# Supplementary Note: Sequence Changes in a Minibinder Against a DUF234 Domain-Containing Protein

The binder covers a surface of the target, a DUF234 domain-containing protein from Thermococcaceae, that is formed by helices and strands and is rich in aromatic, aliphatic and basic side chains. No experiment has tested any of the structures or effects below; all are model predictions, and whether any design binds is unknown.

Target sequence: MINDNYFAFWFRYVLPNKVYLEAGLAEDVWERSKDDFNIYLGLIFEKLVRNPEVFLRLTGFHFTKLGRWWRRGEEVNVLALNEREKKALLIEVKWKELSKREAKGILRDLGRKAELVGLDSWKRFYGVVAKKIDDMEELREEGWLAWDLRDFEGLAH

Starting binder sequence: MTEEEQLYERHAATVEMILEAMRRLGLPVDDELVAFLYDVLFEAVDPPRRRKQAEANGGFYVRWIVDDDGRPRRVTPEDMRRMR

Folding the sequences together gives this model.
Amino acid sequence: MINDNYFAFWFRYVLPNKVYLEAGLAEDVWERSKDDFNIYLGLIFEKLVRNPEVFLRLTGFHFTKLGRWWRRGEEVNVLALNEREKKALLIEVKWKELSKREAKGILRDLGRKAELVGLDSWKRFYGVVAKKIDDMEELREEGWLAWDLRDFEGLAH
Amino acid sequence: MTEEEQLYERHAATVEMILEAMRRLGLPVDDELVAFLYDVLFEAVDPPRRRKQAEANGGFYVRWIVDDDGRPRRVTPEDMRRMR
Repeated sequence: MINDNYFAFWFRYVLPNKVYLEAGLAEDVWERSKDDFNIYLGLIFEKLVRNPEVFLRLTGFHFTKLGRWWRRGEEVNVLALNEREKKALLIEVKWKELSKREAKGILRDLGRKAELVGLDSWKRFYGVVAKKIDDMEELREEGWLAWDLRDFEGLAH
Repeated sequence: MTEEEQLYERHAATVEMILEAMRRLGLPVDDELVAFLYDVLFEAVDPPRRRKQAEANGGFYVRWIVDDDGRPRRVTPEDMRRMR
């Protein structure tokens, strides 16, 4: 379980990608490494959203099982089941800025993947988590679940 | 070298660059942080046997369950056997 000190440190310094610039790394070293660094940060971001303390505080979804789903080349980054209520929450996690159009595309694709998971008899919810989501309030008004880094700031204390 | 070994080496280099940058900034680097950063790496390099286990469970790789006291806990190998 990630303690609050790691959380605050991670969100303030490491996740915003400011540490390398302030550490004074040579420009050519940074240019060669930044893509791999961003990939790795995306993996951290997924792990944080799959952490039960973070997940519960972010989503309010009370689960009996929480994990990831992968089958035959298809993946859902976060799959949460409440088996007592027959409710499922599927979340895609992207360490990037998303337009509203990109976010809706991801959300619709989760609907397709829910059929592959076999959740036809379940009440299903679809969410996207990203670094930033343009027009996020419009997505929420349309009934989609959406979160970005602004929603994480209250979790770090 | 396999694709997963190449991925591991790339991410291990990234972990070491993060640690070096933190040291240059005078930021605390303790054993808990190092373990967290490498655990992210171990989870990211998903070996074929973890994928086979998920496939046998309908593709769902369960990491956390809620037990009788209502608190989340990490799935154990015994839990995996009971899910089948």

In the starting model, binder helix 1 lay against target Phe37 and Tyr40, with Arg10 forming a salt bridge to target Asp36. Helix 2 placed Phe36 and Val40 against target Ile44 and Lys47. Strand 1 paired with target residues 64–70 through backbone hydrogen bonds, while its Phe60 contacted target Lys65, Leu66, Gly67, Leu79 and Leu81. Each design below was compared with the template, meaning the best design up to that point.

## 1. Leu27→Arg, Gly58→Trp and Trp64→Val

This design combined mutations in two loops (27 and 58) and in strand 1 (64). It was expected to be a weaker binder than the template, which was retained. Trp64 had contacted target Pro52 and Leu66; Val64 kept the backbone pairing with Leu66 but reached Pro52 and Phe63 instead. Trp58 lost the backbone hydrogen bond to target Trp69, and Arg27 made only marginal contact with target Tyr13. The smaller side chain at 64 may have contributed, but the three effects cannot be separated.

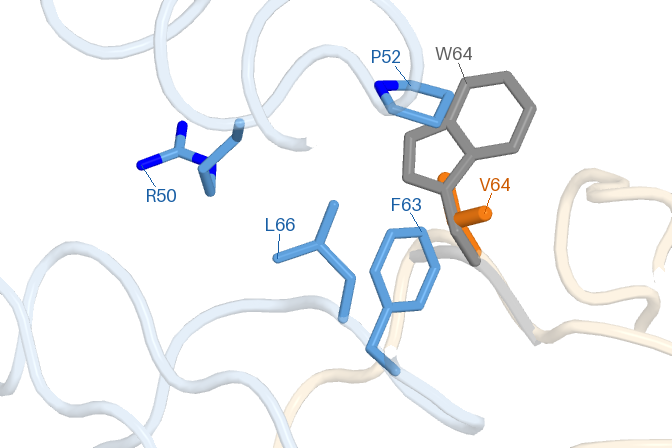
Close-up of Trp64→Val, with the old side chain in gray, the new one in orange and target residues Arg50, Pro52, Phe63 and Leu66 in blue. Throughout, dashed lines are the polar contacts of just the one model drawn; a bond that most other predictions lack is treated as absent in the text.

## 2. Phe60→Arg

This single mutation in strand 1 gave a large predicted loss, and the template stayed unchanged. Phe60 had rested on target Lys65, Leu66, Gly67, Leu79 and Leu81. The model did not place Arg60 reliably, so its new contacts cannot be described. A likely reason for the loss is that a positive charge suits neither the leucines nor the nearby lysine.

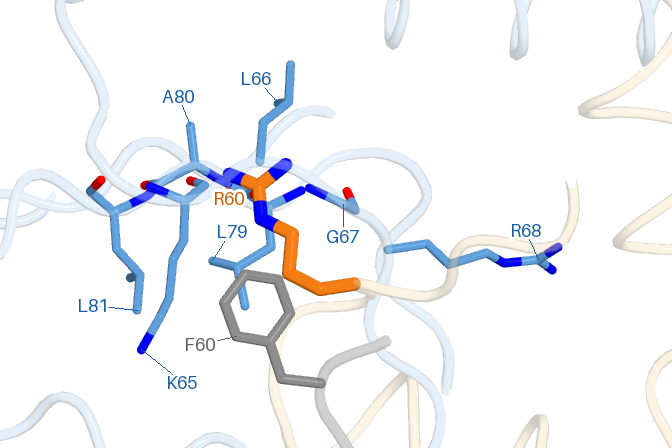
Close-up of Phe60→Arg, laid onto the earlier design's pose, with target residues Lys65, Leu66, Gly67, Arg68, Leu79, Ala80 and Leu81.

## 3. Arg10→His, Leu27→Val and Phe60→Val

With mutations in helix 1, a loop and strand 1, this design was predicted to destabilize the complex, and it was not carried forward. His10 kept a hydrogen bond to target Asp36 but not the salt bridge. Residue 27 had no lasting target contact before or after. Val60 retained only target Leu79 from the broad contact made by Phe60, which probably reflects its smaller size, although the share of each mutation is unknown.

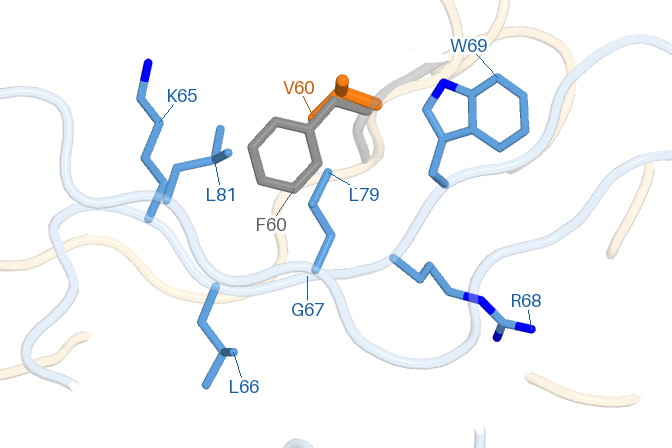
Close-up of Phe60→Val, with target residues Lys65, Leu66, Gly67, Arg68, Trp69, Leu79 and Leu81.

## 4. Leu33→Tyr, Gly58→Val and Gly59→Leu

These mutations fell in helix 2 and in the loop leading into strand 1. Together they were expected to produce a much weaker binder, so the template stood. Leu33 had contacted target Tyr6, while the two glycines had formed backbone hydrogen bonds to target Trp69 and Trp70. None of the three replacements was placed reliably. Bulk in the glycine loop may have disturbed the backbone pairing, but the model does not show which mutation mattered.

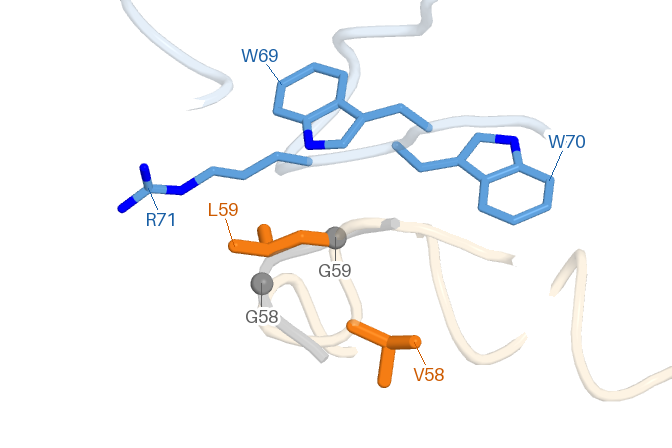
Close-up of Gly59→Leu and Gly58→Val, with target residues Trp69, Trp70 and Arg71.

## 5. Arg10→Ser, Gly58→Tyr and Pro72→Thr

Here helix 1, the glycine loop and strand 2 were altered, with a large predicted loss; the template was kept. Ser10 held a hydrogen bond to target Asp36 but, being uncharged, gave up the salt bridge. Tyr58 preserved the backbone hydrogen bond to target Trp69, and Thr72 still touched target Pro52 and Phe63. Elsewhere, Glu55 lost its salt bridge to target Arg71. These modest changes do not account for the size of the loss.

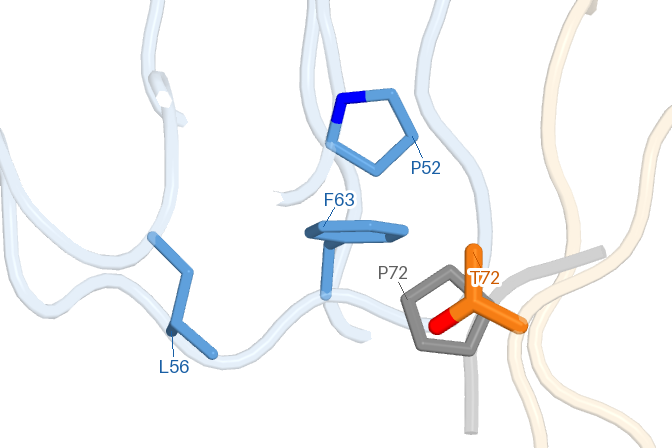
Close-up of Pro72→Thr, with target residues Pro52, Leu56 and Phe63.

## 6. Phe60→Ser

Changed alone, this strand 1 position was again predicted to destabilize the complex strongly, and Phe60 remained in the template. Ser60 left the target lysine and leucines that Phe60 had covered, making only slight contact with target Arg68, Trp69 and Trp70. A small, polar side chain presumably cannot replace the nonpolar surface of phenylalanine.

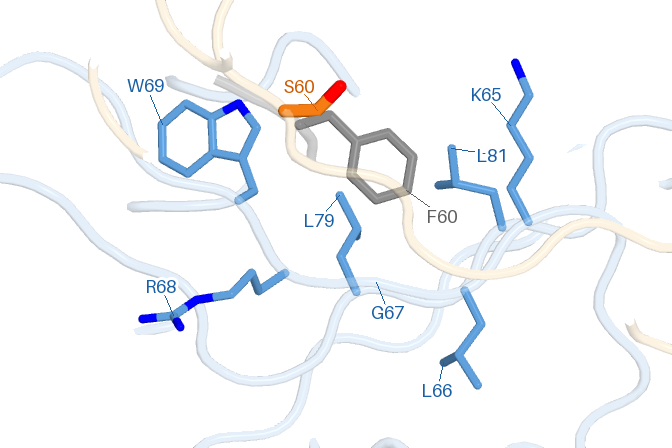
Close-up of Phe60→Ser, with target residues Lys65, Leu66, Gly67, Arg68, Trp69, Leu79 and Leu81.

## 7. His11→Tyr, Met17→Leu and Val66→Gly

Two helix 1 mutations and one in strand 1 made up this design, which was expected to be a weaker binder; the template was unchanged. Tyr11 kept target Ile39 and Leu43 and added Tyr40. Leu17, however, lost Met17's contact with target Tyr20, and Gly66 kept its backbone pairing with target Thr64 but no longer touched Phe63. The loss of nonpolar contact at 17 and 66 is a plausible cause, though neither was tested alone.

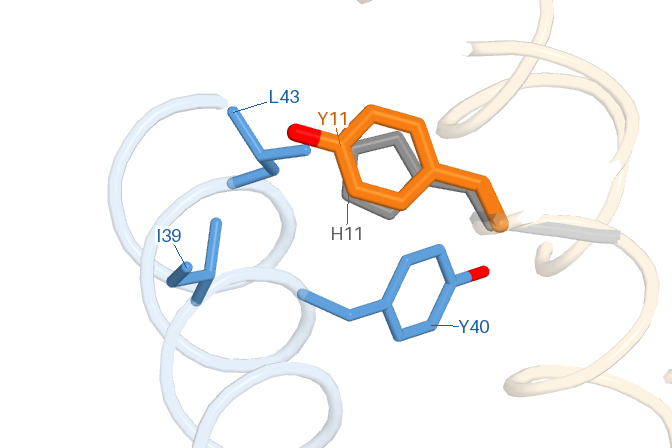
Close-up of His11→Tyr, with target residues Ile39, Tyr40 and Leu43.

## 8. His11→Tyr, Thr14→Ile and Arg63→Asp

This design joined two helix 1 mutations to one in strand 1. It was predicted to stabilize the complex, and all three mutations entered the template. Tyr11 now contacted target Tyr40, and Ile14 added target Asp36 to its existing contacts with Phe37 and Tyr40. Asp63 kept its backbone pairing with target Leu66 and gained salt bridges to target Arg50 and Arg68. Opposite charges offer a sensible explanation at 63, but the gain belongs to the set.

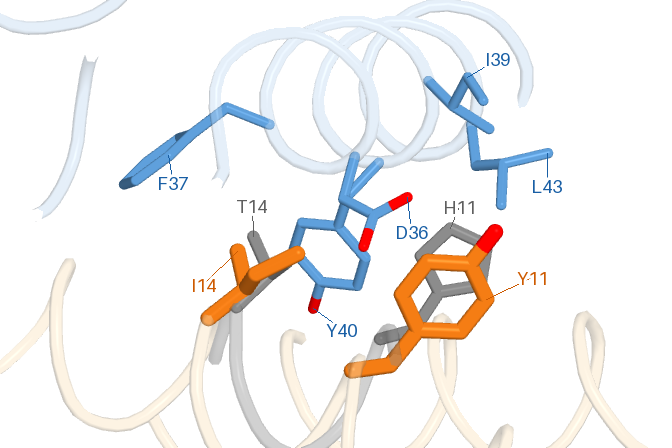
Close-up of Thr14→Ile and His11→Tyr, with target residues Asp36, Phe37, Ile39, Tyr40 and Leu43.

## 9. Arg50→Met

A single helix 2 mutation brought a further predicted gain, and Met50 joined the template. Binder Arg50 had touched target Trp70 while sitting near the like-charged target Arg68. Met50 kept the tryptophan contact without the charge, so relief of repulsion is the likely benefit. The gain came even though Glu55 lost its contacts with target Arg71.

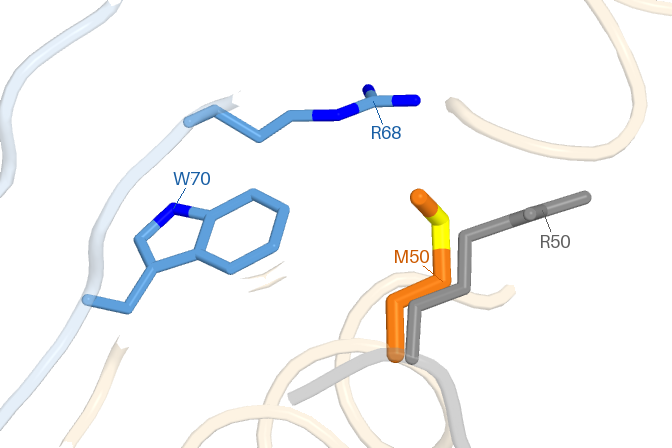
Close-up of Arg50→Met, with target residues Arg68 and Trp70.

## 10. Ile14→Thr, Asp30→Thr and Met50→Gln

Applied to helix 1, a loop and helix 2, these mutations were expected to yield a weaker binder, and none was kept. Thr14 gave up contact with target Asp36 but held Phe37 and Tyr40. Thr30 moved from a slight contact with target Asn3 to a fuller one with Tyr6. Gln50 exchanged the contact with target Trp70 for a hydrogen bond to Arg68. Reduced nonpolar contact at 14 and 50 may explain the result, without showing which mattered more.

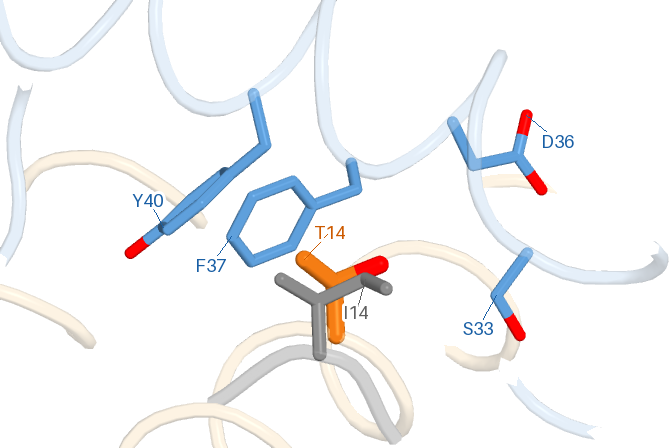
Close-up of Ile14→Thr, with target residues Ser33, Asp36, Phe37 and Tyr40.

## 11. Phe60→Met

This strand 1 mutation was predicted to leave binding essentially unchanged, and the template kept Phe60. Met60 still covered target Lys65, Leu66, Leu79 and Leu81, losing only Gly67. Methionine is also large and nonpolar, which probably explains why it was tolerated.

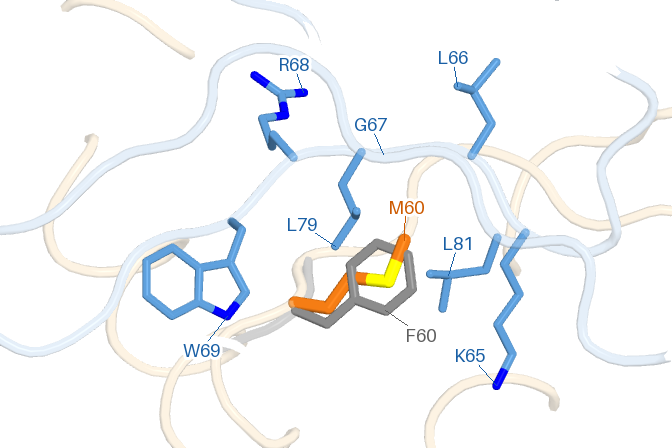
Close-up of Phe60→Met, with target residues Lys65, Leu66, Gly67, Arg68, Trp69, Leu79 and Leu81.

## 12. Glu43→Ile

Altering this helix 2 residue alone gave a predicted loss, so Glu43 stayed. It had formed salt bridges to target Lys47 and Arg68; Ile43 made only marginal contact with both. The salt bridge between Asp63 and target Arg68 also disappeared. An uncharged side chain cannot pair with these basic residues, the probable reason for the weakening.

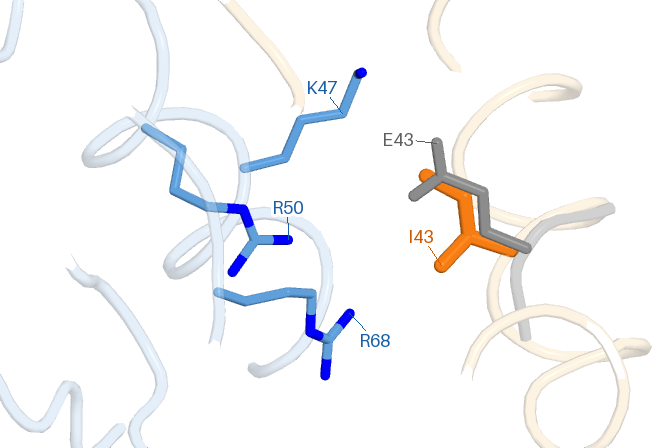
Close-up of Glu43→Ile, with target residues Lys47, Arg50 and Arg68.

## 13. Tyr38→Met, Phe60→Arg and Tyr61→Gln

One helix 2 mutation and two in strand 1 were together predicted to destabilize the complex severely, and the template was retained. Met38 lost a slight contact with target Tyr40. Arg60 had only loose contacts, among them target Arg68, Leu79 and Leu81. Gln61 kept its backbone pairing with target Arg68 but lost Trp70. Placing a positive charge at 60 is a likely contributor, given the same mutation's result alone; the other two remain unresolved.

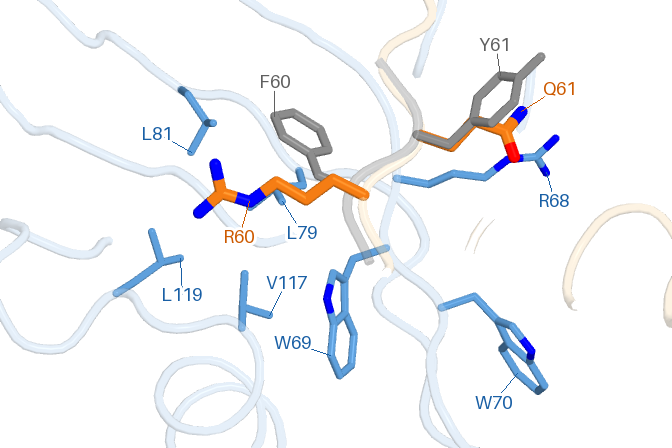
Close-up of Phe60→Arg and Tyr61→Gln, with target residues Arg68, Trp69, Trp70, Leu79, Leu81, Val117 and Leu119.

## 14. Asp30→Thr, Pro47→Met and Trp64→Tyr

Spanning a loop, helix 2 and strand 1, this design was expected to be a stronger binder, and its three mutations were carried forward. Thr30 had no lasting target contact. Met47 reached target Trp70, which Pro47 had not, and Tyr64 preserved Trp64's contacts with target Pro52 and Leu66. Glu55 also gained a hydrogen bond to the backbone of target Arg72. The added nonpolar contact from Met47 may have helped, but no mutation was isolated.

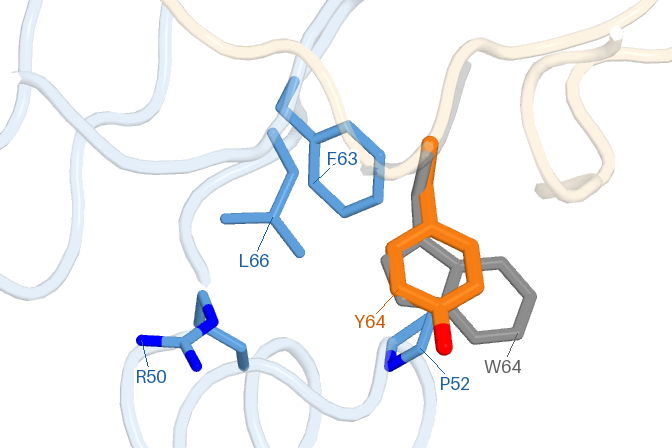
Close-up of Trp64→Tyr, with target residues Arg50, Pro52, Phe63 and Leu66.

## 15. Ile65→Tyr

This strand 1 mutation produced no appreciable predicted change, and the template kept Ile65. Both side chains made only slight contact with target Thr64 and Lys65, consistent with a position that contributes little.

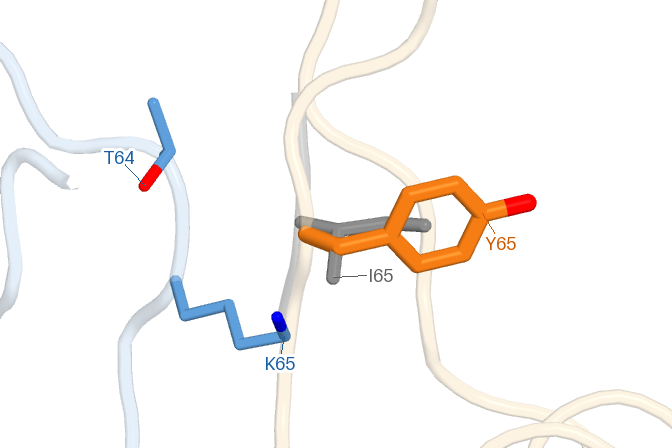
Close-up of Ile65→Tyr, with target residues Thr64 and Lys65.

## Final design

The best design overall was the template formed by the Asp30→Thr, Pro47→Met and Trp64→Tyr set, which also carried Tyr11, Ile14, Met50 and Asp63. It was predicted to be a far stronger binder than the starting design.

Final binder sequence: MTEEEQLYERYAAIVEMILEAMRRLGLPVTDELVAFLYDVLFEAVDMPRMRKQAEANGGFYVDYIVDDDGRPRRVTPEDMRRMR

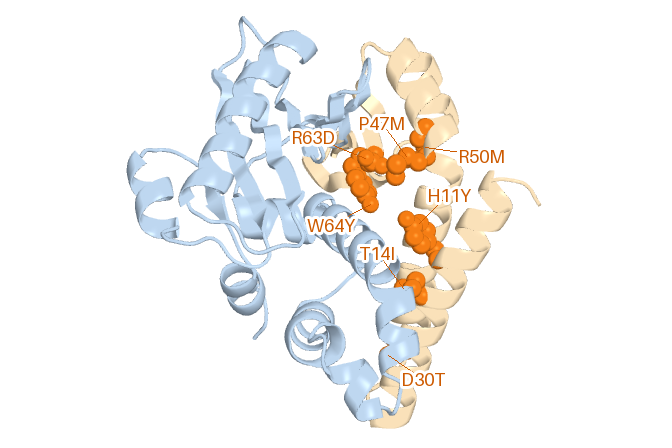
The whole final complex, with the target in pale blue, the binder in pale orange and the side chains that differ from the start shown as orange spheres.

## What this target wants from a binder

The predictions favored a large, nonpolar side chain at binder position 60, over target Lys65, Leu79 and Leu81. Phenylalanine and methionine served about equally, serine and arginine were strongly disfavored, and valine appeared only in a weaker combination. Near target Lys47 and Arg68, they favored acidic residues: Glu43 was supported by a single mutation, Asp63 only as part of a set. Against target Trp70, uncharged, nonpolar Met50 was preferred to arginine, and Met47 arrived within a favorable set.

Other lessons are less certain. Tyrosine at 64 and isoleucine at 14 belonged to improved sets, whereas valine at 64 and a return to threonine at 14 belonged to weaker ones. Tyr11 appeared in both a weaker and a stronger design, so its own effect is unclear. Every design that replaced Arg10, which faces target Asp36, or Gly58, in the loop beside target Trp69, was predicted to be weaker, but always alongside other mutations. Keeping both is the cautious choice. Above all, the predictions advise against putting positive charge at position 60 or removing the negative charge at 43.